# Side-chain requirements for a minibinder against a DUF6869 protein

The target was a DUF6869 domain-containing protein from Gammaproteobacteria; the sequence used may represent a single domain.

Target sequence: MDESLSTKWIEYHATGNKDLFWAWEELESMVRKAPEHAWLQILDIAAATENQEVLSSLAAGPLEDLIALHGLNFIERLETKARQNPEIARLVTGVWRNNIPDSVWERLHAIQTKYS

Starting design, a helical minibinder of 73 residues: DIVEIDEKDLEEIKQMIQEYRNDPDISSEEKEVVRRIKAILANSEGNRIKKKGYEDLIKSLEEVERLHKERLQ

Modelled complex:
Amino acid sequence: MDESLSTKWIEYHATGNKDLFWAWEELESMVRKAPEHAWLQILDIAAATENQEVLSSLAAGPLEDLIALHGLNFIERLETKARQNPEIARLVTGVWRNNIPDSVWERLHAIQTKYS
Amino acid sequence: DIVEIDEKDLEEIKQMIQEYRNDPDISSEEKEVVRRIKAILANSEGNRIKKKGYEDLIKSLEEVERLHKERLQ
Repeated sequence: MDESLSTKWIEYHATGNKDLFWAWEELESMVRKAPEHAWLQILDIAAATENQEVLSSLAAGPLEDLIALHGLNFIERLETKARQNPEIARLVTGVWRNNIPDSVWERLHAIQTKYS
Repeated sequence: DIVEIDEKDLEEIKQMIQEYRNDPDISSEEKEVVRRIKAILANSEGNRIKKKGYEDLIKSLEEVERLHKERLQ
């Protein structure tokens, strides 16, 4: 987990500063190539801001992609985090069902309905 | 200040998002704008959205269309 990346990712989404687009690209790549690091990075970002527009972007982008690509590996951890952390539970409500397998989606959707 | 999005228009936006998600040639810039559109819609209540969100939605829709046209040229 890279706190500098979290700070710049948040700043990019809060400001739209195109000089910070590399932060968007880095986390996007991390989800595909280093999912364990991406998981920790997503949690760090979620803990580092209360800006709902940024959090909606986190859910609809990196979190959704992580679950779509690696959901079997992370769904139990996501359930545990949502149970322990209301902000994580709310974050999950921003995840769309796009290319998420039925078995993973059923568990993710249960989080969305239980904590919404 | 709340704007009501025409339900037919909202459905067209959702379909466009799905088409971009399924496009294997999508650019990073297009993907980012599509994700921003999804995030804006997540902050709406059905077809009702704050005026600021609606303005951002329109700008984002124009941006992704421009990026798509540039990629096809």

The target's site comprised an aromatic patch (Tyr12, Phe21, Trp24), several acidic residues (including Glu25, Glu28, Glu64 and Asp65), a stretch of small residues (Ser56, Ser57, Ala60, Gly61) and a loop from Trp96 to Asn99. Binder helix 2 lay across the helical part of this site, while helix 1 met the loop. All structures and binding effects described here were computed by a predictive model, and none was measured. Each variant was made from, and compared with, the best design so far.

## The aromatic patch

The mutation p.Lys31Trp replaced a helix 2 lysine that rested against target Trp24 and formed a salt bridge with target Glu28. The variant was predicted to bind more weakly than the start. It could not be placed reliably on the target, perhaps because a bulky, neutral indole cannot pair with the nearby acids.

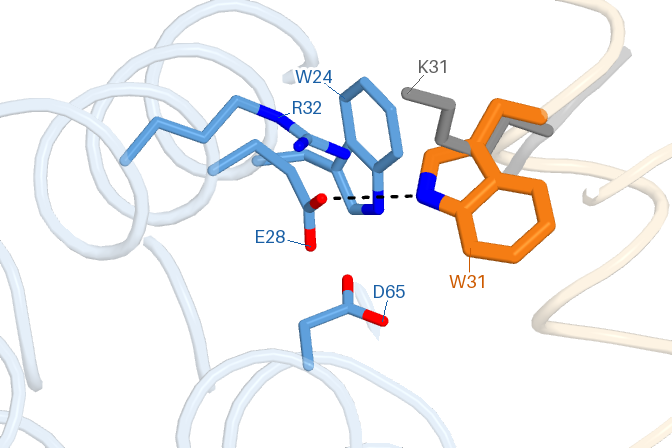
The p.Lys31Trp mutation near target Trp24, Glu28 and Asp65, with the old side chain gray, the new one orange and target residues blue. In every panel, a dashed line is a polar contact in that particular model; the discussion ignores those that don't recur across predictions.

Binder Glu32, changed in p.Glu32Leu, hydrogen-bonded to target Tyr12 and touched the rings of Tyr12, Phe21 and Trp24. This variant scored below the start. Its binding mode was uncertain, but the result suggested that the position benefits from a polar group despite its aromatic surroundings.

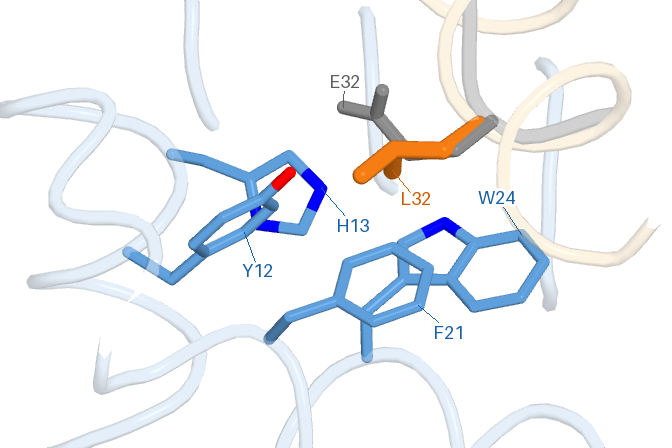
The p.Glu32Leu variant laid onto the earlier design's pose, beside target Tyr12, Phe21 and Trp24.

## Target Glu64 and the neighbouring loop

On helix 1, p.Arg21Gln removed an arginine that paired with target Glu64 and lay against target Asn98. The variant was predicted to bind more tightly and became the best design so far. Glutamine gave up the salt bridge but stayed against Asn98 and hydrogen-bonded to it, so a shorter, neutral partner may have suited the loop better.

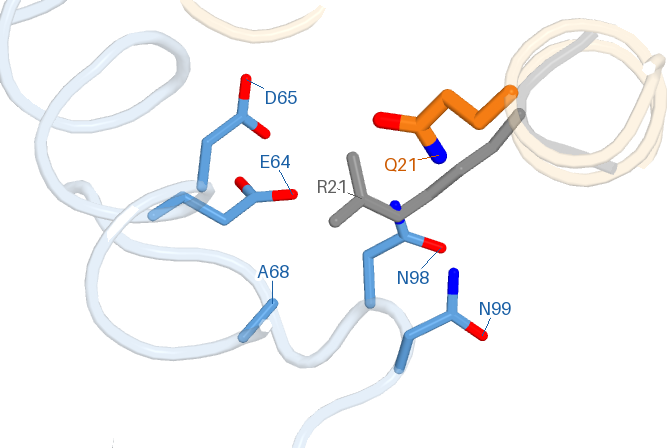
The p.Arg21Gln mutation with target Glu64, Asn98 and Asn99.

The mutation p.Lys38Tyr altered a helix 2 lysine that contacted target Ala60 and Trp96, hydrogen-bonded to the Ala60 backbone and formed a salt bridge with target Glu64. By the model, the variant was less likely to bind. No dependable pose emerged; tyrosine probably could not replace a slender chain with a charged tip.

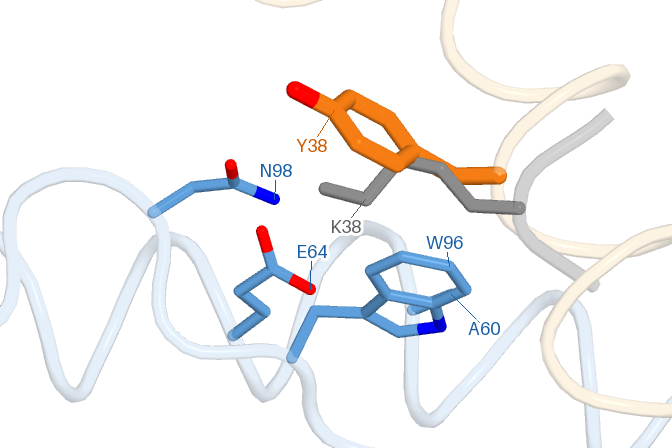
The p.Lys38Tyr mutation among target Ala60, Glu64 and Trp96.

In p.Lys38Leu, an aliphatic residue took the same lysine's place among target Ala60, Glu64 and Trp96. The variant scored below the best design so far. Its placement was unresolved, and hydrophobicity alone seemed a poor substitute for the lysine's polar bonds.

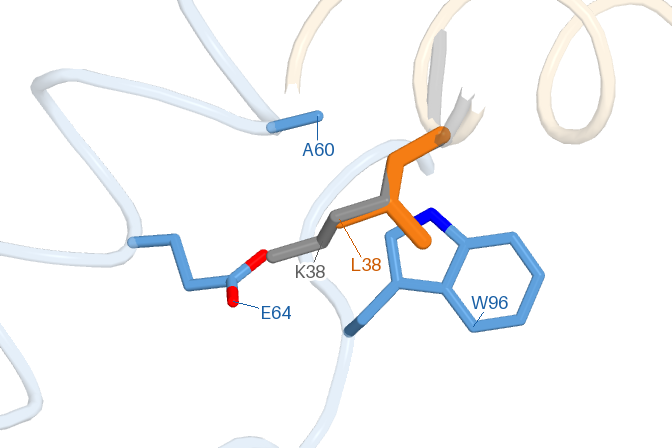
Target Ala60, Glu64 and Trp96 around the p.Lys38Leu mutation.

With p.Gln21His, an imidazole replaced the binder amide that bonded to target Asn98. Predicted binding was about the same, and glutamine was retained. Histidine reproduced both the packing and the hydrogen bond, consistent with either polar group serving this role.

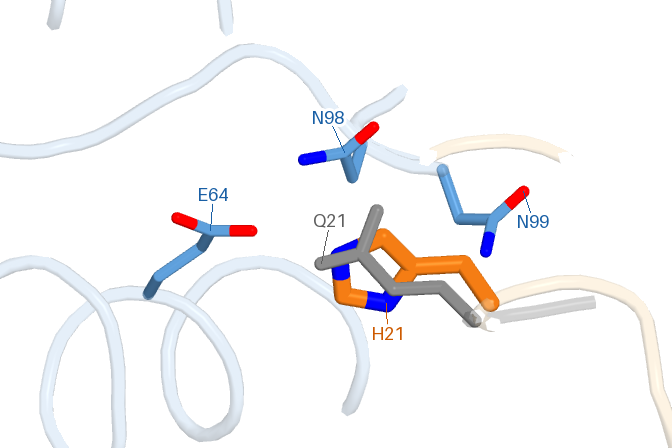
The p.Gln21His mutation beside target Glu64, Asn98 and Asn99.

Earlier in helix 1, p.Lys14Arg exchanged a lysine that leaned on target Trp96. The variant scored level with the best design so far and was set aside. Arginine found no persistent partner, and binder Ser28 lost touch with target Phe21, suggesting that neither contact contributed much.

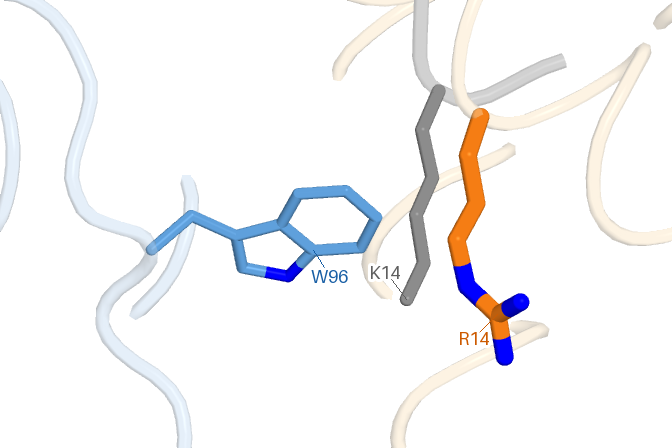
The p.Lys14Arg mutation and target Trp96.

## The margins of the interface

The mutation p.Arg36Tyr affected a helix 2 arginine with no stable target contact. Weaker binding was predicted. Tyrosine likewise made no lasting contact, although binder Ser28 gained one with target Trp24. These contacts did not explain the decline.

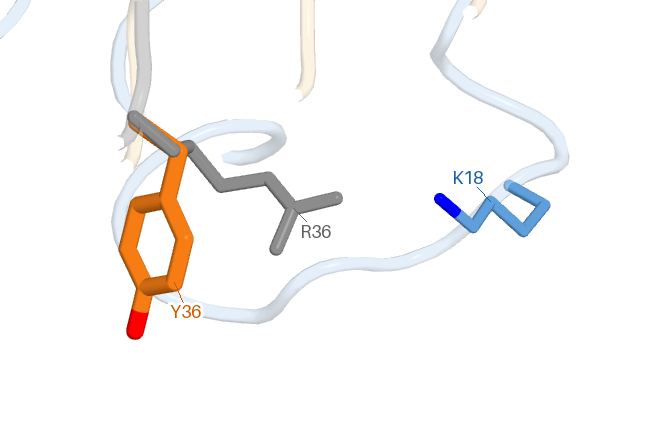
The p.Arg36Tyr mutation shown with target Lys18.

Further along that helix, p.Asn43Glu replaced an asparagine hydrogen-bonded to target Ser56. The model found the variant about as likely to bind, so asparagine stayed. Glutamate kept the bond and also pressed against Ser56, which apparently accepted either partner.

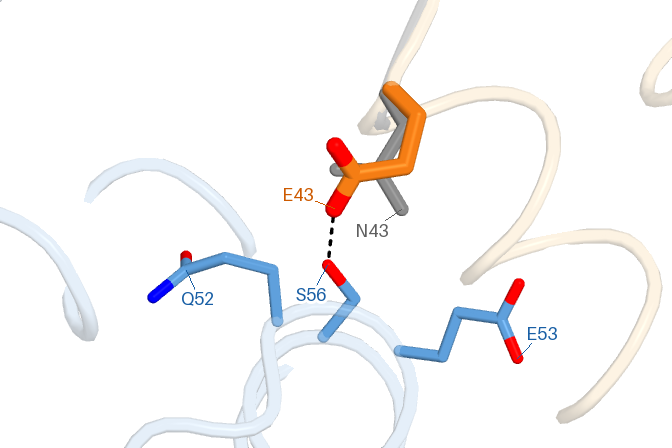
The p.Asn43Glu mutation near target Gln52, Glu53 and Ser56.

In binder helix 3, p.Glu63Asp shortened an acid that did not engage the target. Predicted binding was essentially unchanged, and the mutation was not kept. Aspartate also stayed out of contact, as might be expected of a conservative change outside the interface.

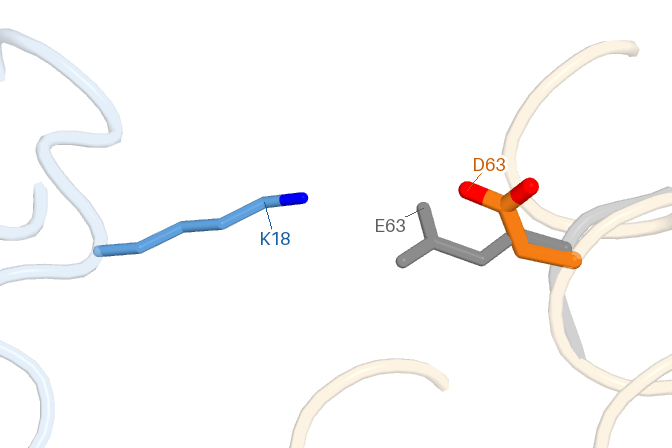
The p.Glu63Asp mutation shown with target Lys18.

Near the start of helix 2, p.Ser28Glu replaced a serine that touched target Phe21. The variant scored far below the best design so far. The model could not settle on a pose; the long acidic side chain may have carried its charge too close to target Glu25 and Glu28.

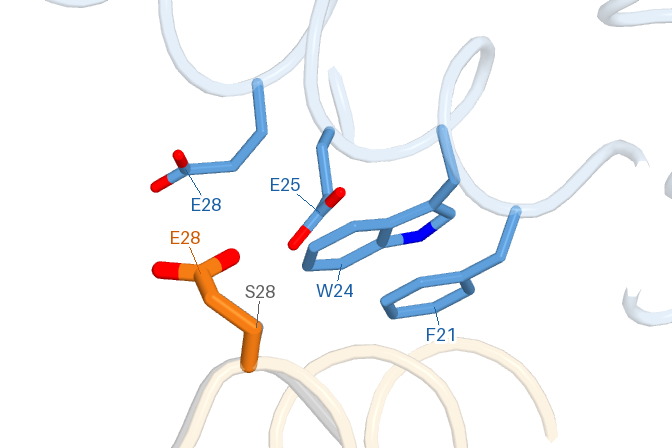
The p.Ser28Glu variant superposed on the earlier design's pose, with target Phe21, Trp24, Glu25 and Glu28.

The mutation p.Ile17Met changed a helix 1 residue lying against target Trp96. It made little difference to predicted binding, and isoleucine remained. Methionine met the same ring, while binder Asn22 gained a hydrogen bond to target Asn98. Either hydrophobic side chain seemed adequate.

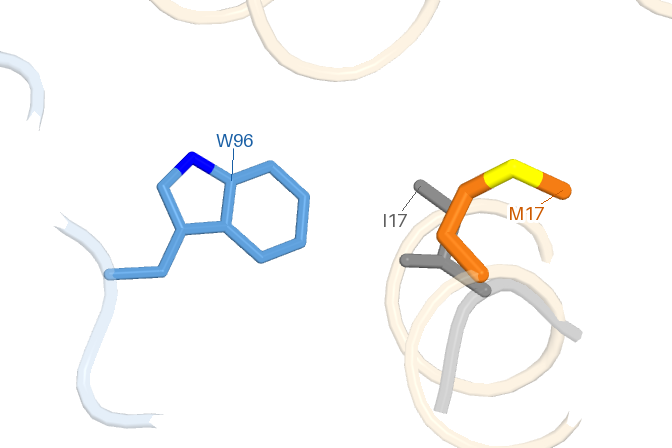
Target Trp96 beside the p.Ile17Met mutation.

## Target Trp24 and its surroundings

In p.Ser28Trp, a large aromatic residue replaced the binder serine next to target Phe21. The variant scored on a par with the best design so far and was not adopted. Tryptophan lay against target Trp24, Glu25 and Glu28, and new salt bridges joined binder Lys31 to target Asp65 and binder Arg35 to target Glu28. The position apparently had room for bulk without profiting from it.

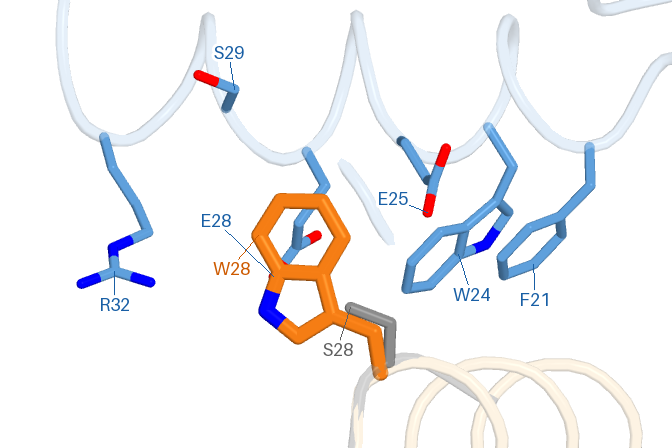
The p.Ser28Trp mutation with target Phe21, Trp24, Glu25 and Glu28.

The mutation p.Glu32Tyr put a phenol in place of the binder acid that bonded to target Tyr12 and contacted the aromatic patch. Predicted binding held steady, and the change was not carried forward. Tyrosine lacked that hydrogen bond but touched target Tyr12, His13, Phe21 and Trp24. Elsewhere, binder Asn22 bonded to target Asn98 and binder Arg35 paired with target Glu28, so gains and losses may have cancelled.

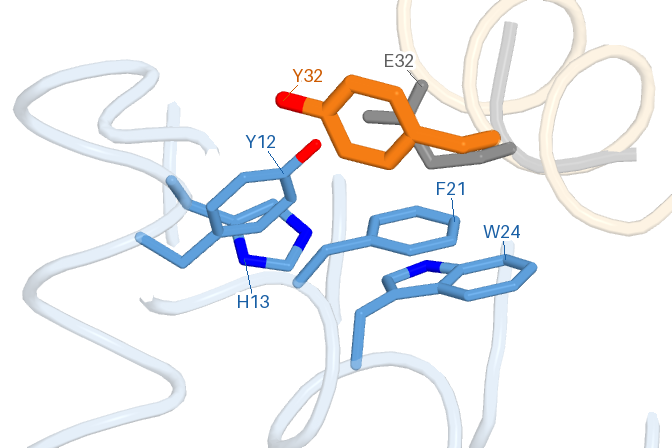
The p.Glu32Tyr mutation against target Tyr12, His13, Phe21 and Trp24.

The same glutamate, set against target Tyr12, Phe21 and Trp24, was replaced in p.Glu32Ser. This variant was predicted to bind far more tightly and became the best design so far. Serine preserved the bond to Tyr12 and the contacts with Phe21 and Trp24. Binder Gln18, Asn22 and Ser28 gained contacts with target Trp96, Asn98 and Trp24, respectively, while binder Lys31 lost its salt bridge to target Glu28. A small, uncharged polar residue plausibly let the binder seat more closely.

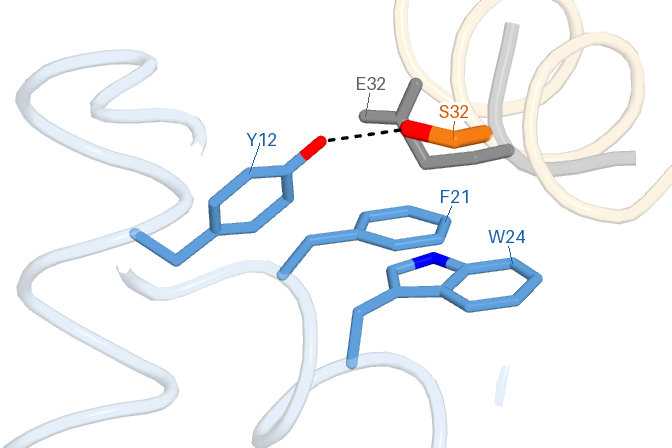
The p.Glu32Ser mutation facing target Tyr12, Phe21 and Trp24.

One helical turn away, p.Arg35Gln removed an arginine that touched target Trp24 and Gly61 and, by this stage, formed salt bridges with target Glu28 and Asp65. The variant scored above the best design so far and replaced it. Glutamine kept the packing and hydrogen-bonded to Trp24, while binder Lys31 took over the salt bridges. Binder Gln18 lost its contact with target Trp96, and binder Ser32 its bond to target Tyr12. The benefit may have come from bonding to the indole while the acids remained paired.

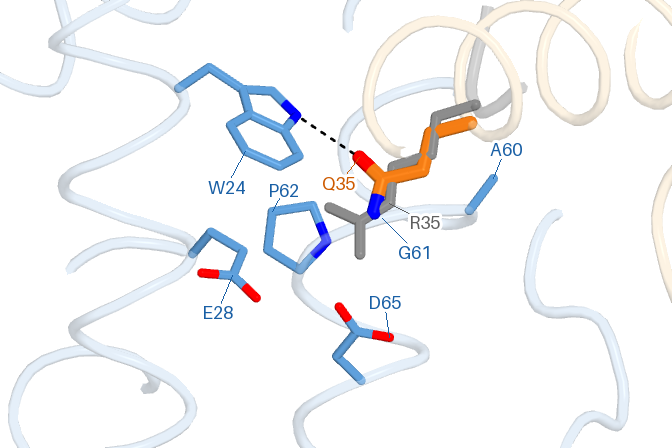
The p.Arg35Gln mutation among target Trp24, Glu28, Gly61 and Asp65.

Binder Ser28, which now touched target Phe21 and Trp24, became a short acid in p.Ser28Asp. By the model, binding was about equally likely, and serine was kept. Aspartate maintained those contacts but sat near the like charge of target Glu25, and binder Gln35 gained a hydrogen bond to target Glu28. Its shorter reach might explain why it was tolerated where glutamate was not, although the surrounding binder had also changed.

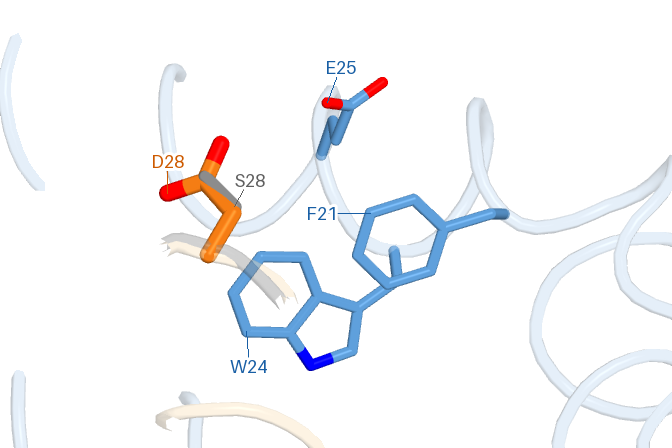
The p.Ser28Asp mutation near target Phe21, Trp24 and Glu25.

## The surface around target Ala60

The mutation p.Ala42Ile enlarged a helix 2 alanine that only grazed target Ser56. Tighter binding was predicted, and the mutation was carried forward. Isoleucine reached target Ser56, Ala60 and Gly94, probably filling space left open by these small residues.

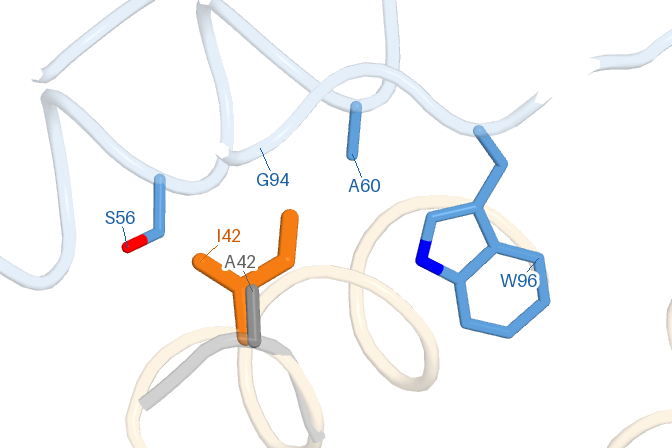
The p.Ala42Ile mutation with target Ser56, Ala60, Gly94 and Trp96.

In p.Lys38Trp, an indole replaced the binder lysine that lay against target Ala60 and Trp96 and bonded to target Glu64 and the Ala60 backbone. The variant was predicted to bind far more weakly. Tryptophan retained the packing but neither polar interaction. Binder Gln21 and Gln35 gained hydrogen bonds to target Asn98 and Asp65, respectively, but binder Asn22 lost its bond to Asn98, and packing was lost between binder Gln35 and target Trp24 and between binder Leu41 and target Trp96. The ring's bulk may have compounded the loss of charge by shifting the interface.

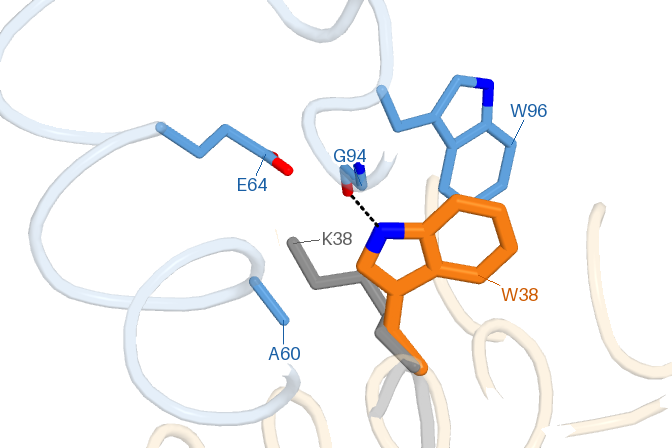
The p.Lys38Trp mutation beside target Ala60, Glu64, Gly94 and Trp96.

## The interface as a whole

The best design overall combined p.Arg21Gln, p.Glu32Ser, p.Arg35Gln and p.Ala42Ile. It scored far above the start, and its interface was predicted with confidence.

Final sequence: DIVEIDEKDLEEIKQMIQEYQNDPDISSEEKSVVQRIKAILINSEGNRIKKKGYEDLIKSLEEVERLHKERLQ

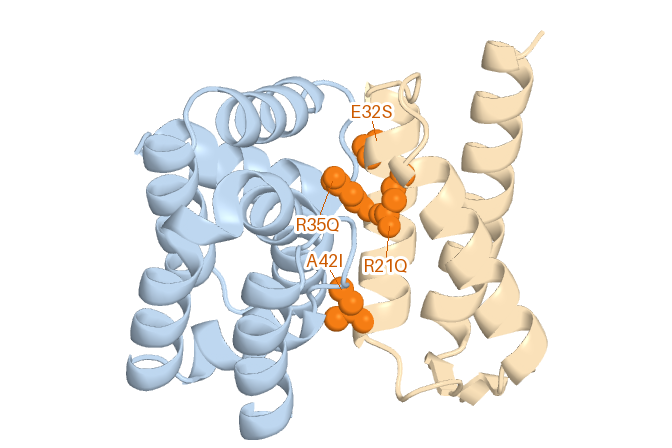
The final complex, with the target pale blue, the binder pale orange and side chains that differ from the start as orange spheres.

The predictions favored an interface carried by binder helix 2, with lysines at position 31, facing target Glu28 and Asp65, and position 38, reaching target Glu64 and the Ala60 backbone. Against the aromatic patch they preferred neutral polar residues, a small serine at binder position 32 and glutamine at 35. A branched hydrophobic residue at 42 suited the small target residues opposite. On helix 1, they favored glutamine or histidine at 21 beside target Asn98 and accepted isoleucine or methionine at 17 against target Trp96.

The binder changes to avoid, by the model, were aromatic or aliphatic replacements for Lys38, tryptophan at 31, leucine at 32, glutamate at 28 and, for unclear reasons, tyrosine at 36. Although the site was acidic, the predictions rewarded positive charge only at particular positions, preferring glutamine to arginine at both 21 and 35.